# Fitting a minibinder to a strand and a loop of SecB

The surface we are looking at has two main features: an exposed β-strand, whose backbone is open to hydrogen bonding, and a neighboring loop rich in hydrophobic side chains. Both belong to our target, the protein-export chaperone SecB from an unclassified Sphaerochaeta.

Here is the target sequence: MGIPIKNIFITELSFQRAPEVSTPLKYSFKVQIGSSVDEDKKTAQVNLKLELSETTKKEVTLTCCMIGLFDITEKDEMPISLDEFLSINAPALVFPYLRETVTNITLHSGINPIFIPTINFKEIRDKKQEEAPDKSKE

And here is our starting minibinder, 79 residues long: GEVSMEWEFDPKNEIFLFELFGRRFRFDARTGELADLDTGVAMQVPPAVLANARYPHQKFAAVVDWALESEEFRRRFGL

Folding the sequences together gives this model.
Amino acid sequence: MGIPIKNIFITELSFQRAPEVSTPLKYSFKVQIGSSVDEDKKTAQVNLKLELSETTKKEVTLTCCMIGLFDITEKDEMPISLDEFLSINAPALVFPYLRETVTNITLHSGINPIFIPTINFKEIRDKKQEEAPDKSKE
Amino acid sequence: GEVSMEWEFDPKNEIFLFELFGRRFRFDARTGELADLDTGVAMQVPPAVLANARYPHQKFAAVVDWALESEEFRRRFGL
């Protein structure tokens, strides 16, 4: 059964590049993950916001915000909690579309197309637990 | 939540410089070699990891994805 995806769509997309892109190329990306639930409509959404840039001279910039909508009518029949689903499974289902958007935009821009690595959303959730450094060892 | 990553790319030589698990690595997309820049330990990325990748960044992404889940990678580099 699972939690079916209802839709995936982009809410923000911007891309800019310089006419000539200098070497060496230093790239950085950041992906912010959020979610929300609408119990009345029996839907949940996951949003991924990607920011990618060439960081030396900012000669390449890309922003993409993407939403996945899920039907949670049967959420109580899942083997995992809704919170776990929205933190791990749902972002993992949306992320391939975000990756493909980045690759397509950069390919069409005439630079070597960029493929962002897969994100381990389970590992991200597990790292939310705080681990304080042990100062007594210093 | 949030995740981020940085890397350097030399398009002439198809070399990637990046950090993973607090270690600095060099990946050569032309030869498949992956090296820890602090220790000098190196390995060939298994050919199956790179088999369906054509572009340098595609190979790089596949290497990172493989490394995050690979016991072979962790053993080779002492992680």
């Amino acid at each position: 059964m699972g939690i079916p995806i209802k839709n995936i769509f982009i809410t923000e997309l911007s891309f800019q590049r310089a006419p000539e892109v200098s070497t060496p190329l230093k790239y950085s990306f950041k992906v912010q993950i959020g979610s929300s639930v609408d119990e009345d409509k029996k839907t949940a959404q996951v949003n991924l916001k990607l920011e990618l840039s060439e960081t030396t001279k900012k000669e390449v910039t890309l922003t993409c915000c993407m939403i996945g909508l899920f039907d949670i009518t049967e959420k109580d029949e899942m083997p995992i909690s809704l919170d776990e689903f929205l933190s791990i499974n749902a972002p993992a289902l949306v992320f391939p579309y975000l990756r493909e958007t980045v690759t397509n935009i950069t390919l069409h821009s005439g630079i070597n197309p960029i493929f962002i690595p897969t994100i381990n959303f389970k590992e991200i959730r597990d790292k939310k637990q705080e681990e304080a450094p042990d100062k007594s060892k210093e | 939540g949030e995740v981020s990553m940085e890397w350097e790319f030399d398009p002439k030589n198809e070399i990637f410089l990046f950090e993973l698990f607090g270690r600095r690595f060099r990946f050569d997309a032309r030869t498949g070699e992956l090296a820890d820049l602090d220790t000098g330990v190196a390995m060939q990325v298994p050919p199956a990891v790179l088999a369906n990748a054509r572009y340098p960044h595609q190979k790089f992404a596949a290497v990172v994805d493989w490394a995050l889940e690979s016991e072979e990678f962790r053993r080779r580099f002492g992680l």

The binder's first strand, residues 1 to 9, runs antiparallel to target residues L25 to I33. Its second helix lies along the target loop from N112 to T118 and reaches R99 on a target helix.

A script chooses the edits, all on the binder, and each variant is built from the running best and compared with it. The structures are models, and every effect on binding is a computed estimate that no experiment has tested.

## 1. G1→M + H57→Q

We begin with G1→M + H57→Q, which is predicted to be neutral. At the tip of the first strand, methionine keeps glycine's backbone hydrogen bond to target I33 and adds contacts with target I33, S87 and I124. In the second helix, glutamine stays against target I114 but trades histidine's contact with target Y27 for a hydrogen bond to the N112 backbone. The starting design remains the running best.

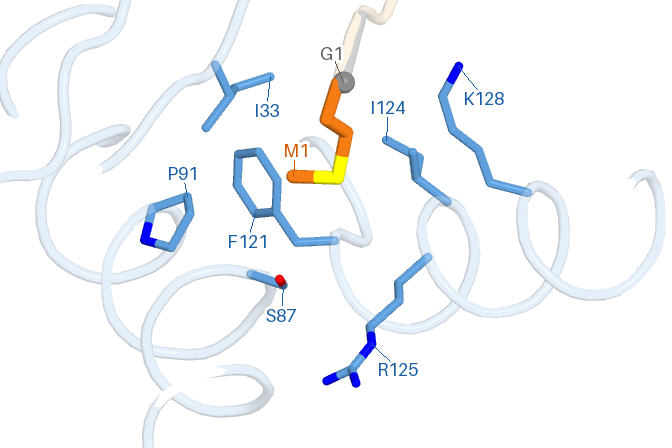
G1→M near target I33, S87 and I124, with the old side chain in gray, the new one in orange and target residues in blue. The close-ups each come from a single predicted structure, whose polar contacts are dashed; the text counts only contacts that most of the models share.

## 2. H57→W + D65→S

H57→W + D65→S is predicted to be strongly deleterious. In the running best, binder D65 forms a salt bridge with target R99 and hydrogen bonds with target T118. Serine is shorter and uncharged, while tryptophan may crowd the space beside target Y27 and I114. The variant cannot be placed reliably on SecB, so both explanations are conjecture.

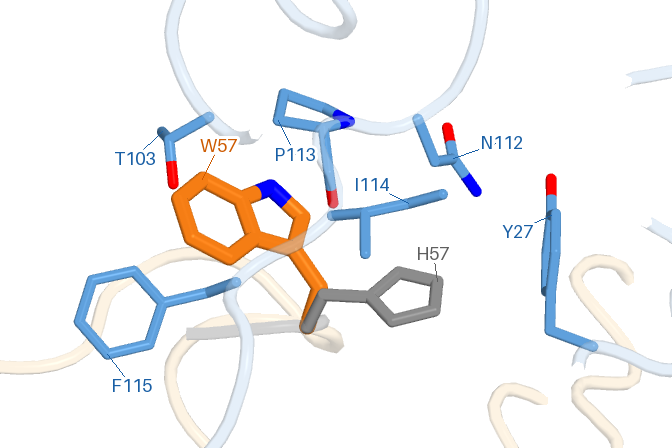
H57→W among target Y27, N112, I114 and F115.

## 3. F9→L

The single edit F9→L ranks far worse. Binder F9 ends the first strand, pairing its backbone with target L25 and resting against target N112. With leucine, no dependable binding arrangement emerges. Leucine is also hydrophobic, so I infer that the ring's size or flat shape matters here.

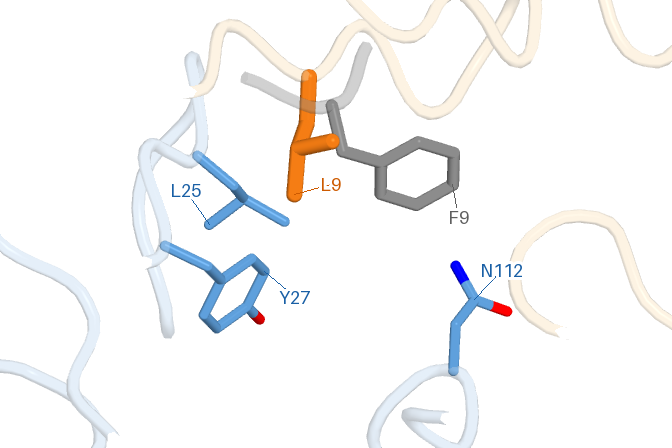
F9→L beside target L25, Y27 and N112, with the variant laid onto the earlier design's pose.

## 4. G1→M

On its own, G1→M is predicted to be harmless, though it brings no gain. The backbone bond to target I33 persists, and the side chain meets target I33 and I124. Elsewhere, binder E69 comes close to target E123, and repulsion between these acids might offset the added packing. We keep glycine.

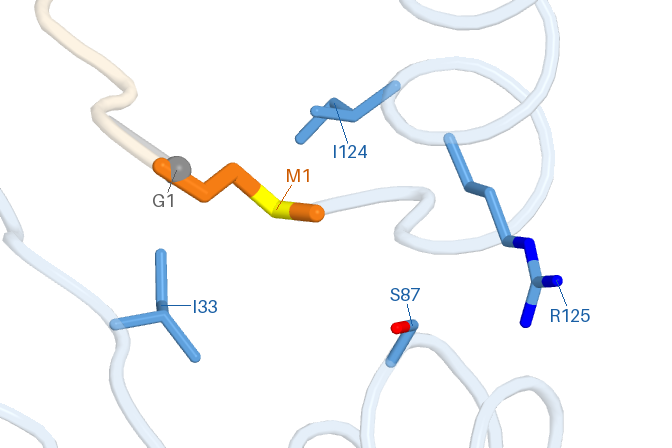
G1→M with target I33, S87, I124 and R125.

## 5. Y55→M + H57→Y

Y55→M + H57→Y is predicted to impair binding severely. Binder Y55, in a loop before the second helix, touches target P113 and F115, whereas methionine reaches only P113. The new tyrosine at 57 leaves target Y27 and spreads along target N112 to F115, and binder A61 picks up target P117. Losing the aromatic contact at 55 may be costly, but so may the extra bulk at 57.

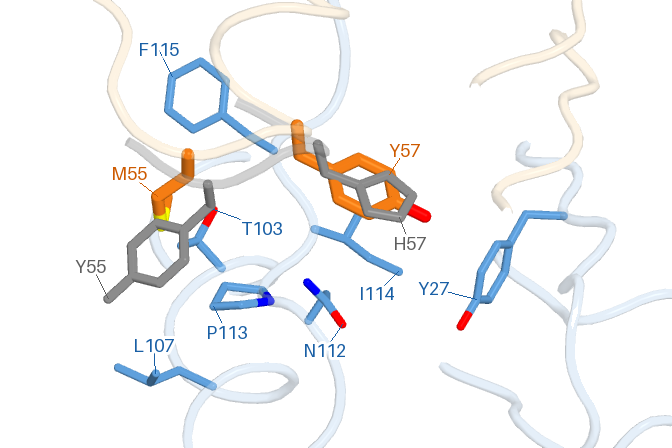
Y55→M + H57→Y alongside target Y27 and N112 to F115.

## 6. G1→V + M5→T

With G1→V + M5→T, the design ranks far worse, and its position on the target becomes uncertain. Binder M5 normally pairs with the backbone of target F29 and nestles against F29 and P117, bridging the target's strand and loop. Threonine is plausibly too short and polar for that job, although valine may share the blame.

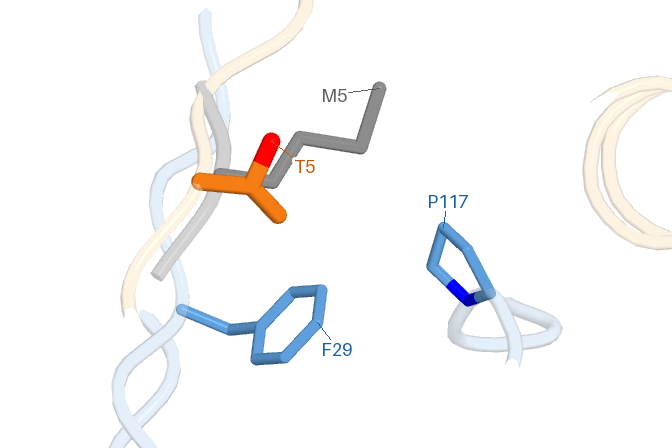
M5→T next to target F29 and P117.

## 7. G1→L

G1→L is predicted to be neutral. Like methionine, leucine preserves the backbone bond to target I33 and adds hydrophobic contact with target I33 and I124. Covering this patch seems insufficient by itself to improve the starting design, which stays the running best.

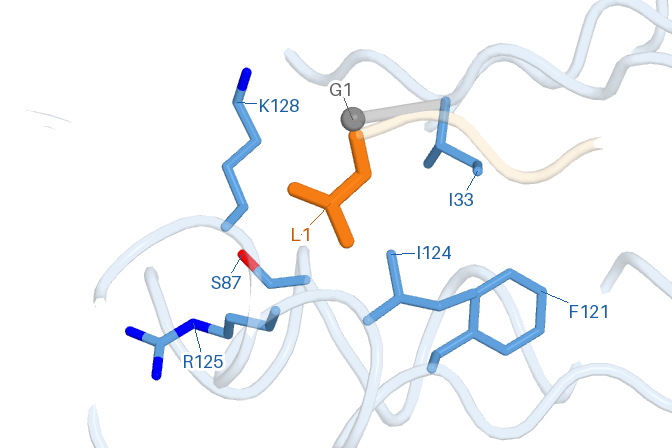
G1→L near target I33, F121 and I124.

## 8. Q58→W

Next, Q58→W is predicted to be harmful. This position in the second helix lies against target F115 with either side chain. Aromatic rings can stack favorably, but the unchanged contact partner offers no explanation here; perhaps tryptophan is too bulky to sit comfortably.

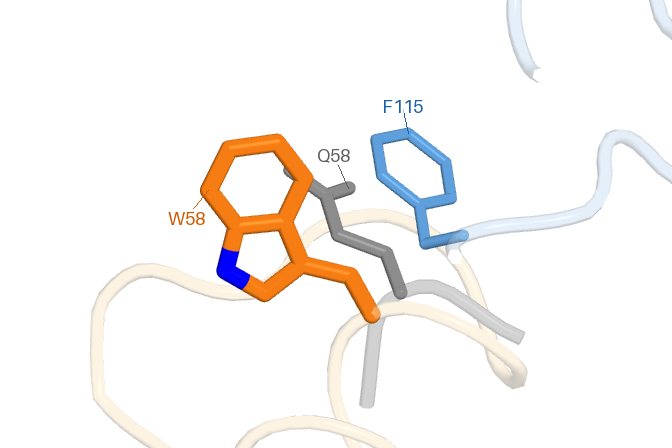
Q58→W beside target F115.

## 9. Q58→E

At the same position, Q58→E is predicted to improve binding. Glutamate has nearly the shape of glutamine and still leans on target F115, with no new salt bridge. Its negative charge may suit the wider electrostatic surroundings, though the contacts do not establish that. We carry E58 forward in the new running best.

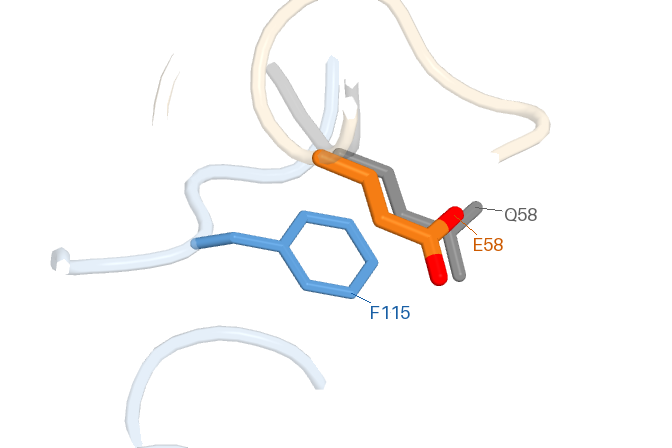
Q58→E beside target F115.

## 10. Y55→P + H57→Q

Y55→P + H57→Q ranks far worse than the running best. Proline retains target F115 but loses P113, while binder residue 57 shifts from target I114 to F115. Both replacements of Y55 so far give up part of its reach, suggesting that the broad ring is useful. Each comes with an edit at 57, however, so the cause stays open.

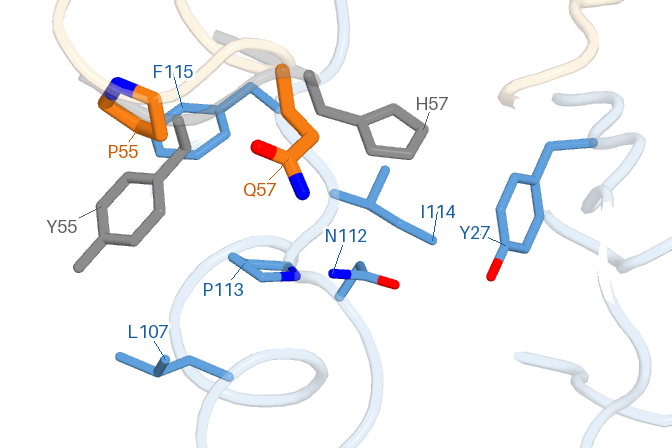
Y55→P + H57→Q with target P113, I114 and F115.

## 11. H57→Q + L68→Q

The pair H57→Q + L68→Q is predicted to be beneficial. Binder Q57 keeps histidine's contact with target I114 and adds hydrogen bonds to the backbone of target N112 and P113. Farther along the helix, where leucine has no lasting contact, Q68 bonds to the backbone of target T118.

Loops often leave backbone groups unpaired, and glutamine's flexible amide is a natural partner for them. That may explain the gain, though neither edit is tested alone. Both join the running best.

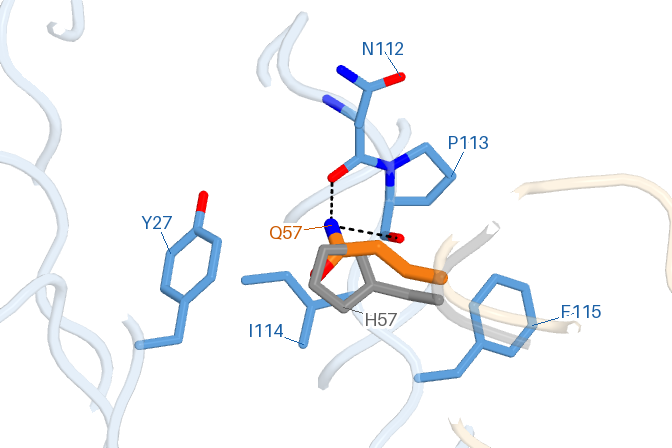
H57→Q near target N112, P113 and I114.

## 12. E58→D + D65→N

E58→D + D65→N is predicted to be very harmful. The shorter acid at 58 still touches target F115. Asparagine at 65 keeps the hydrogen bonds to target T118 but, lacking a charge, loses the salt bridge to target R99. Binder Q57 also loses its bonds to the target backbone. The missing charge pair is a likely contributor, although shortening residue 58 could matter too.

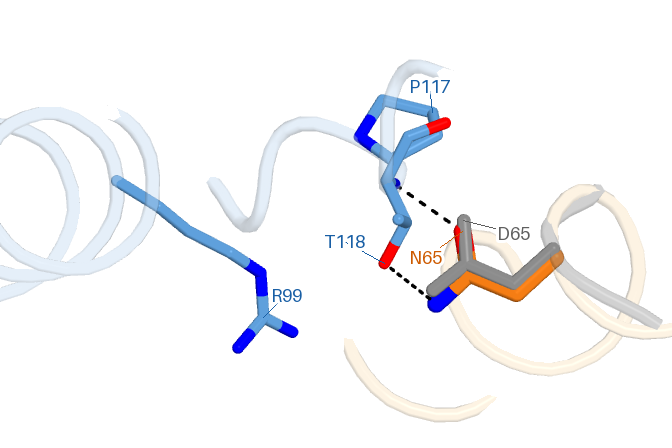
D65→N with target R99, P117 and T118.

## 13. S4→E + F9→Y

Back on the first strand, S4→E + F9→Y ranks far worse. Glutamate, like serine, sits against target K30, and forms no salt bridge. Tyrosine keeps the backbone bond to target L25 and the contact with N112, but loses the packing against L25 that F9 now has. Binder Q57 also loses its bond to target N112 and its contact with I114. The added hydroxyl may disturb this corner, but we cannot separate the edits.

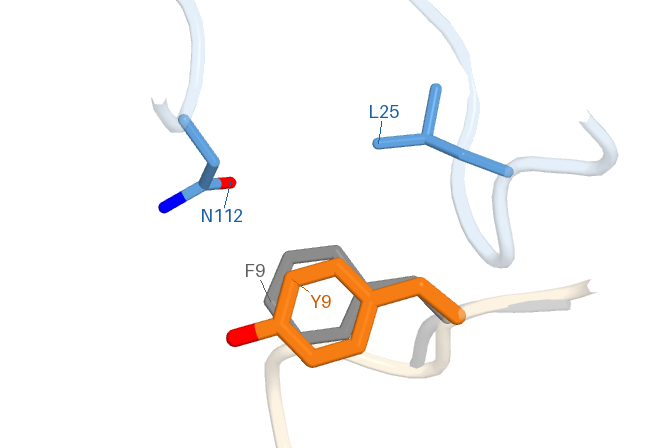
F9→Y next to target L25 and N112.

## 14. A29→V

A29→V is predicted to impair binding. This binder loop position makes no consistent contact with SecB as either residue, yet binder Q57 loses its hydrogen bond to the backbone of target P113. The larger, branched side chain may act indirectly, by nudging the binder's own fold.

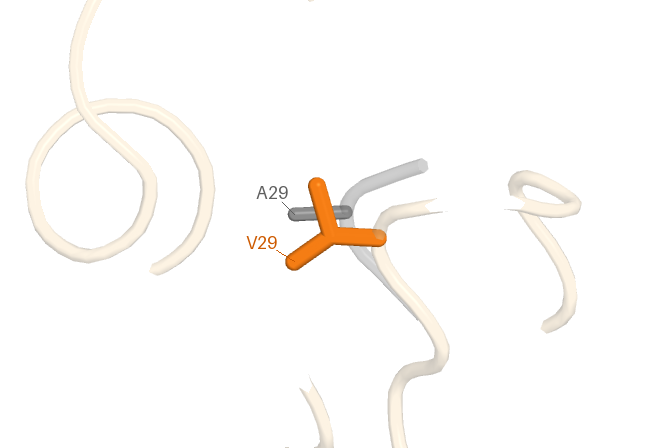
A29→V in the binder, with no target residue close enough to be drawn.

## 15. M5→I + R75→E

For M5→I + R75→E, the predicted effect is strongly deleterious. Isoleucine preserves the backbone pairing and the contacts with target F29 and P117, and position 75, in the binder's third helix, has no stable target partner before or after. Binder Q57 again loses its bond to target P113. These contacts hardly explain so large a drop; branching at 5 and charge reversal at 75 are both candidates.

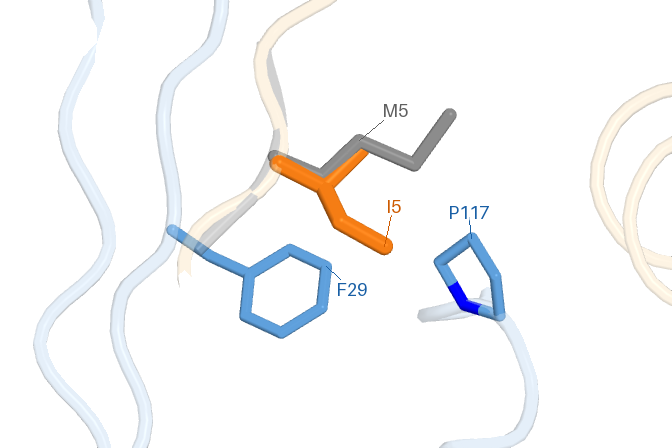
M5→I beside target F29 and P117.

## 16. G1→M + E19→T

G1→M + E19→T is predicted to be helpful. Methionine keeps the backbone bond to target I33 and now settles against target I33 and F121, while binder P11 gains contact with target L25. Position 19, in the binder's second strand, makes no persistent target contact either way.

Recall that G1→M is neutral in the starting design. The difference could come from reaching target F121, from T19 acting within the binder, or from the edits already adopted. Both edits enter the running best.

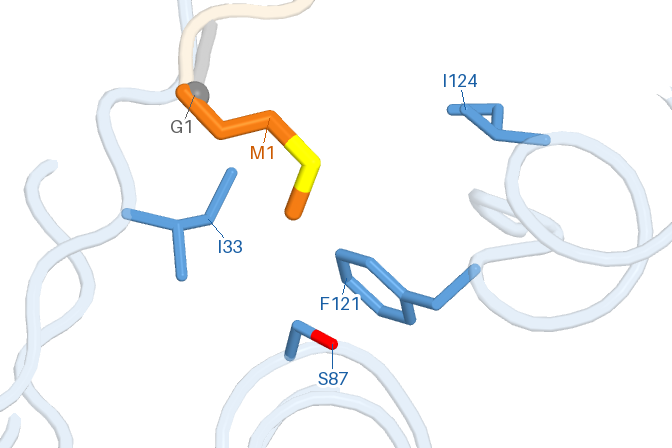
G1→M among target I33, S87, F121 and I124.

## 17. F9→R + D65→N

F9→R + D65→N ranks far worse and yields no trustworthy model of the complex. Arginine puts a flexible, charged chain where a ring lies against target L25 and N112, and asparagine removes the charge that pairs with target R99. Either could be responsible, in keeping with the earlier variants at these positions.

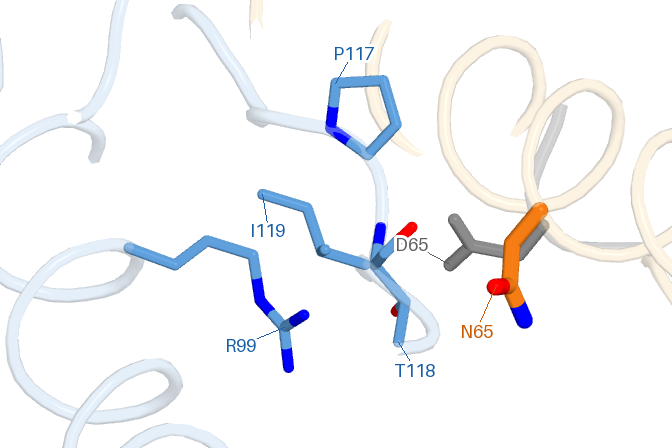
D65→N near target R99, P117, T118 and I119.

## 18. S4→T + Q68→M

S4→T + Q68→M is predicted to be deleterious. Threonine maintains serine's contact with target K30, but methionine gives up glutamine's hydrogen bond to the backbone of target T118. Binder F9 and P11 also lose their packing against target L25. This fits a useful role for the amide at 68, though threonine may instead unsettle the strand. The running best is unchanged.

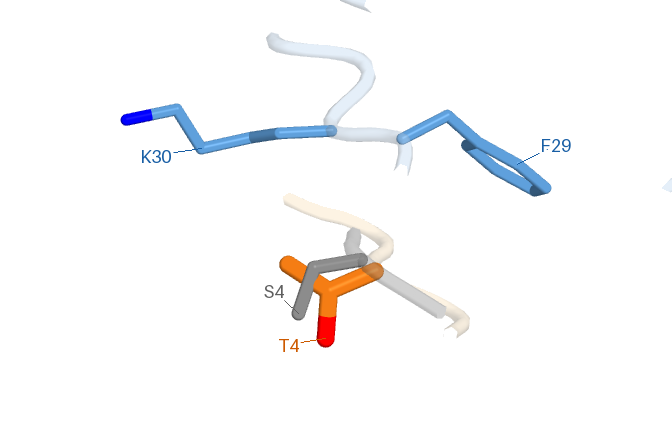
S4→T alongside target F29 and K30.

## What this surface wants from a binder

The overall best is variant 16, which carries G1→M + E19→T + H57→Q + Q58→E + L68→Q. It ranks far better than the starting design, and its interface is modeled with confidence.

Here is its sequence: MEVSMEWEFDPKNEIFLFTLFGRRFRFDARTGELADLDTGVAMQVPPAVLANARYPQEKFAAVVDWAQESEEFRRRFGL

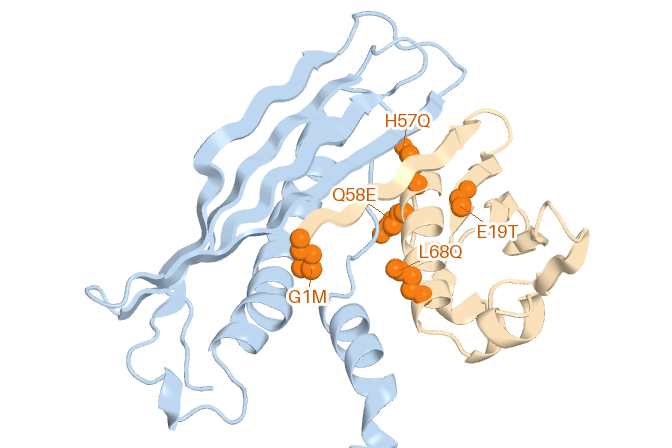
The whole final complex, with the target in pale blue, the binder in pale orange and side chains that differ from the start as orange spheres.

The predictions favor, first, a binder strand that pairs with the target backbone from L25 to I33 and presents hydrophobic side chains at alternating positions. Binder M5 spans target F29 and P117, and phenylalanine at 9 fits beside target L25 and N112, where even leucine fares poorly. Binder V3 and W7 fill out this face, although no variant tests them. Position 1 is more permissive, accepting glycine, leucine or methionine.

Second, they favor a helix that meets the target loop with well-placed polar groups: glutamines at 57 and 68 for its backbone, glutamate at 58 beside target F115, and aspartate at 65 for target R99 and T118. Just before that helix, binder Y55 covers target P113 and F115. The final model also links binder E6 to target K26 by a salt bridge, and binder E69 to target N120 by a hydrogen bond.

The predictions argue against leucine at binder position 9, valine at 29 and tryptophan at 58. Less directly, because the evidence comes from paired edits, they discourage replacing M5, Y55 or Q68, putting larger rings at 57, or removing the charge at 65. Overall, they favor keeping the hydrophobic strand and the salt bridge to target R99 intact while offering hydrogen bonds to the target loop's exposed backbone.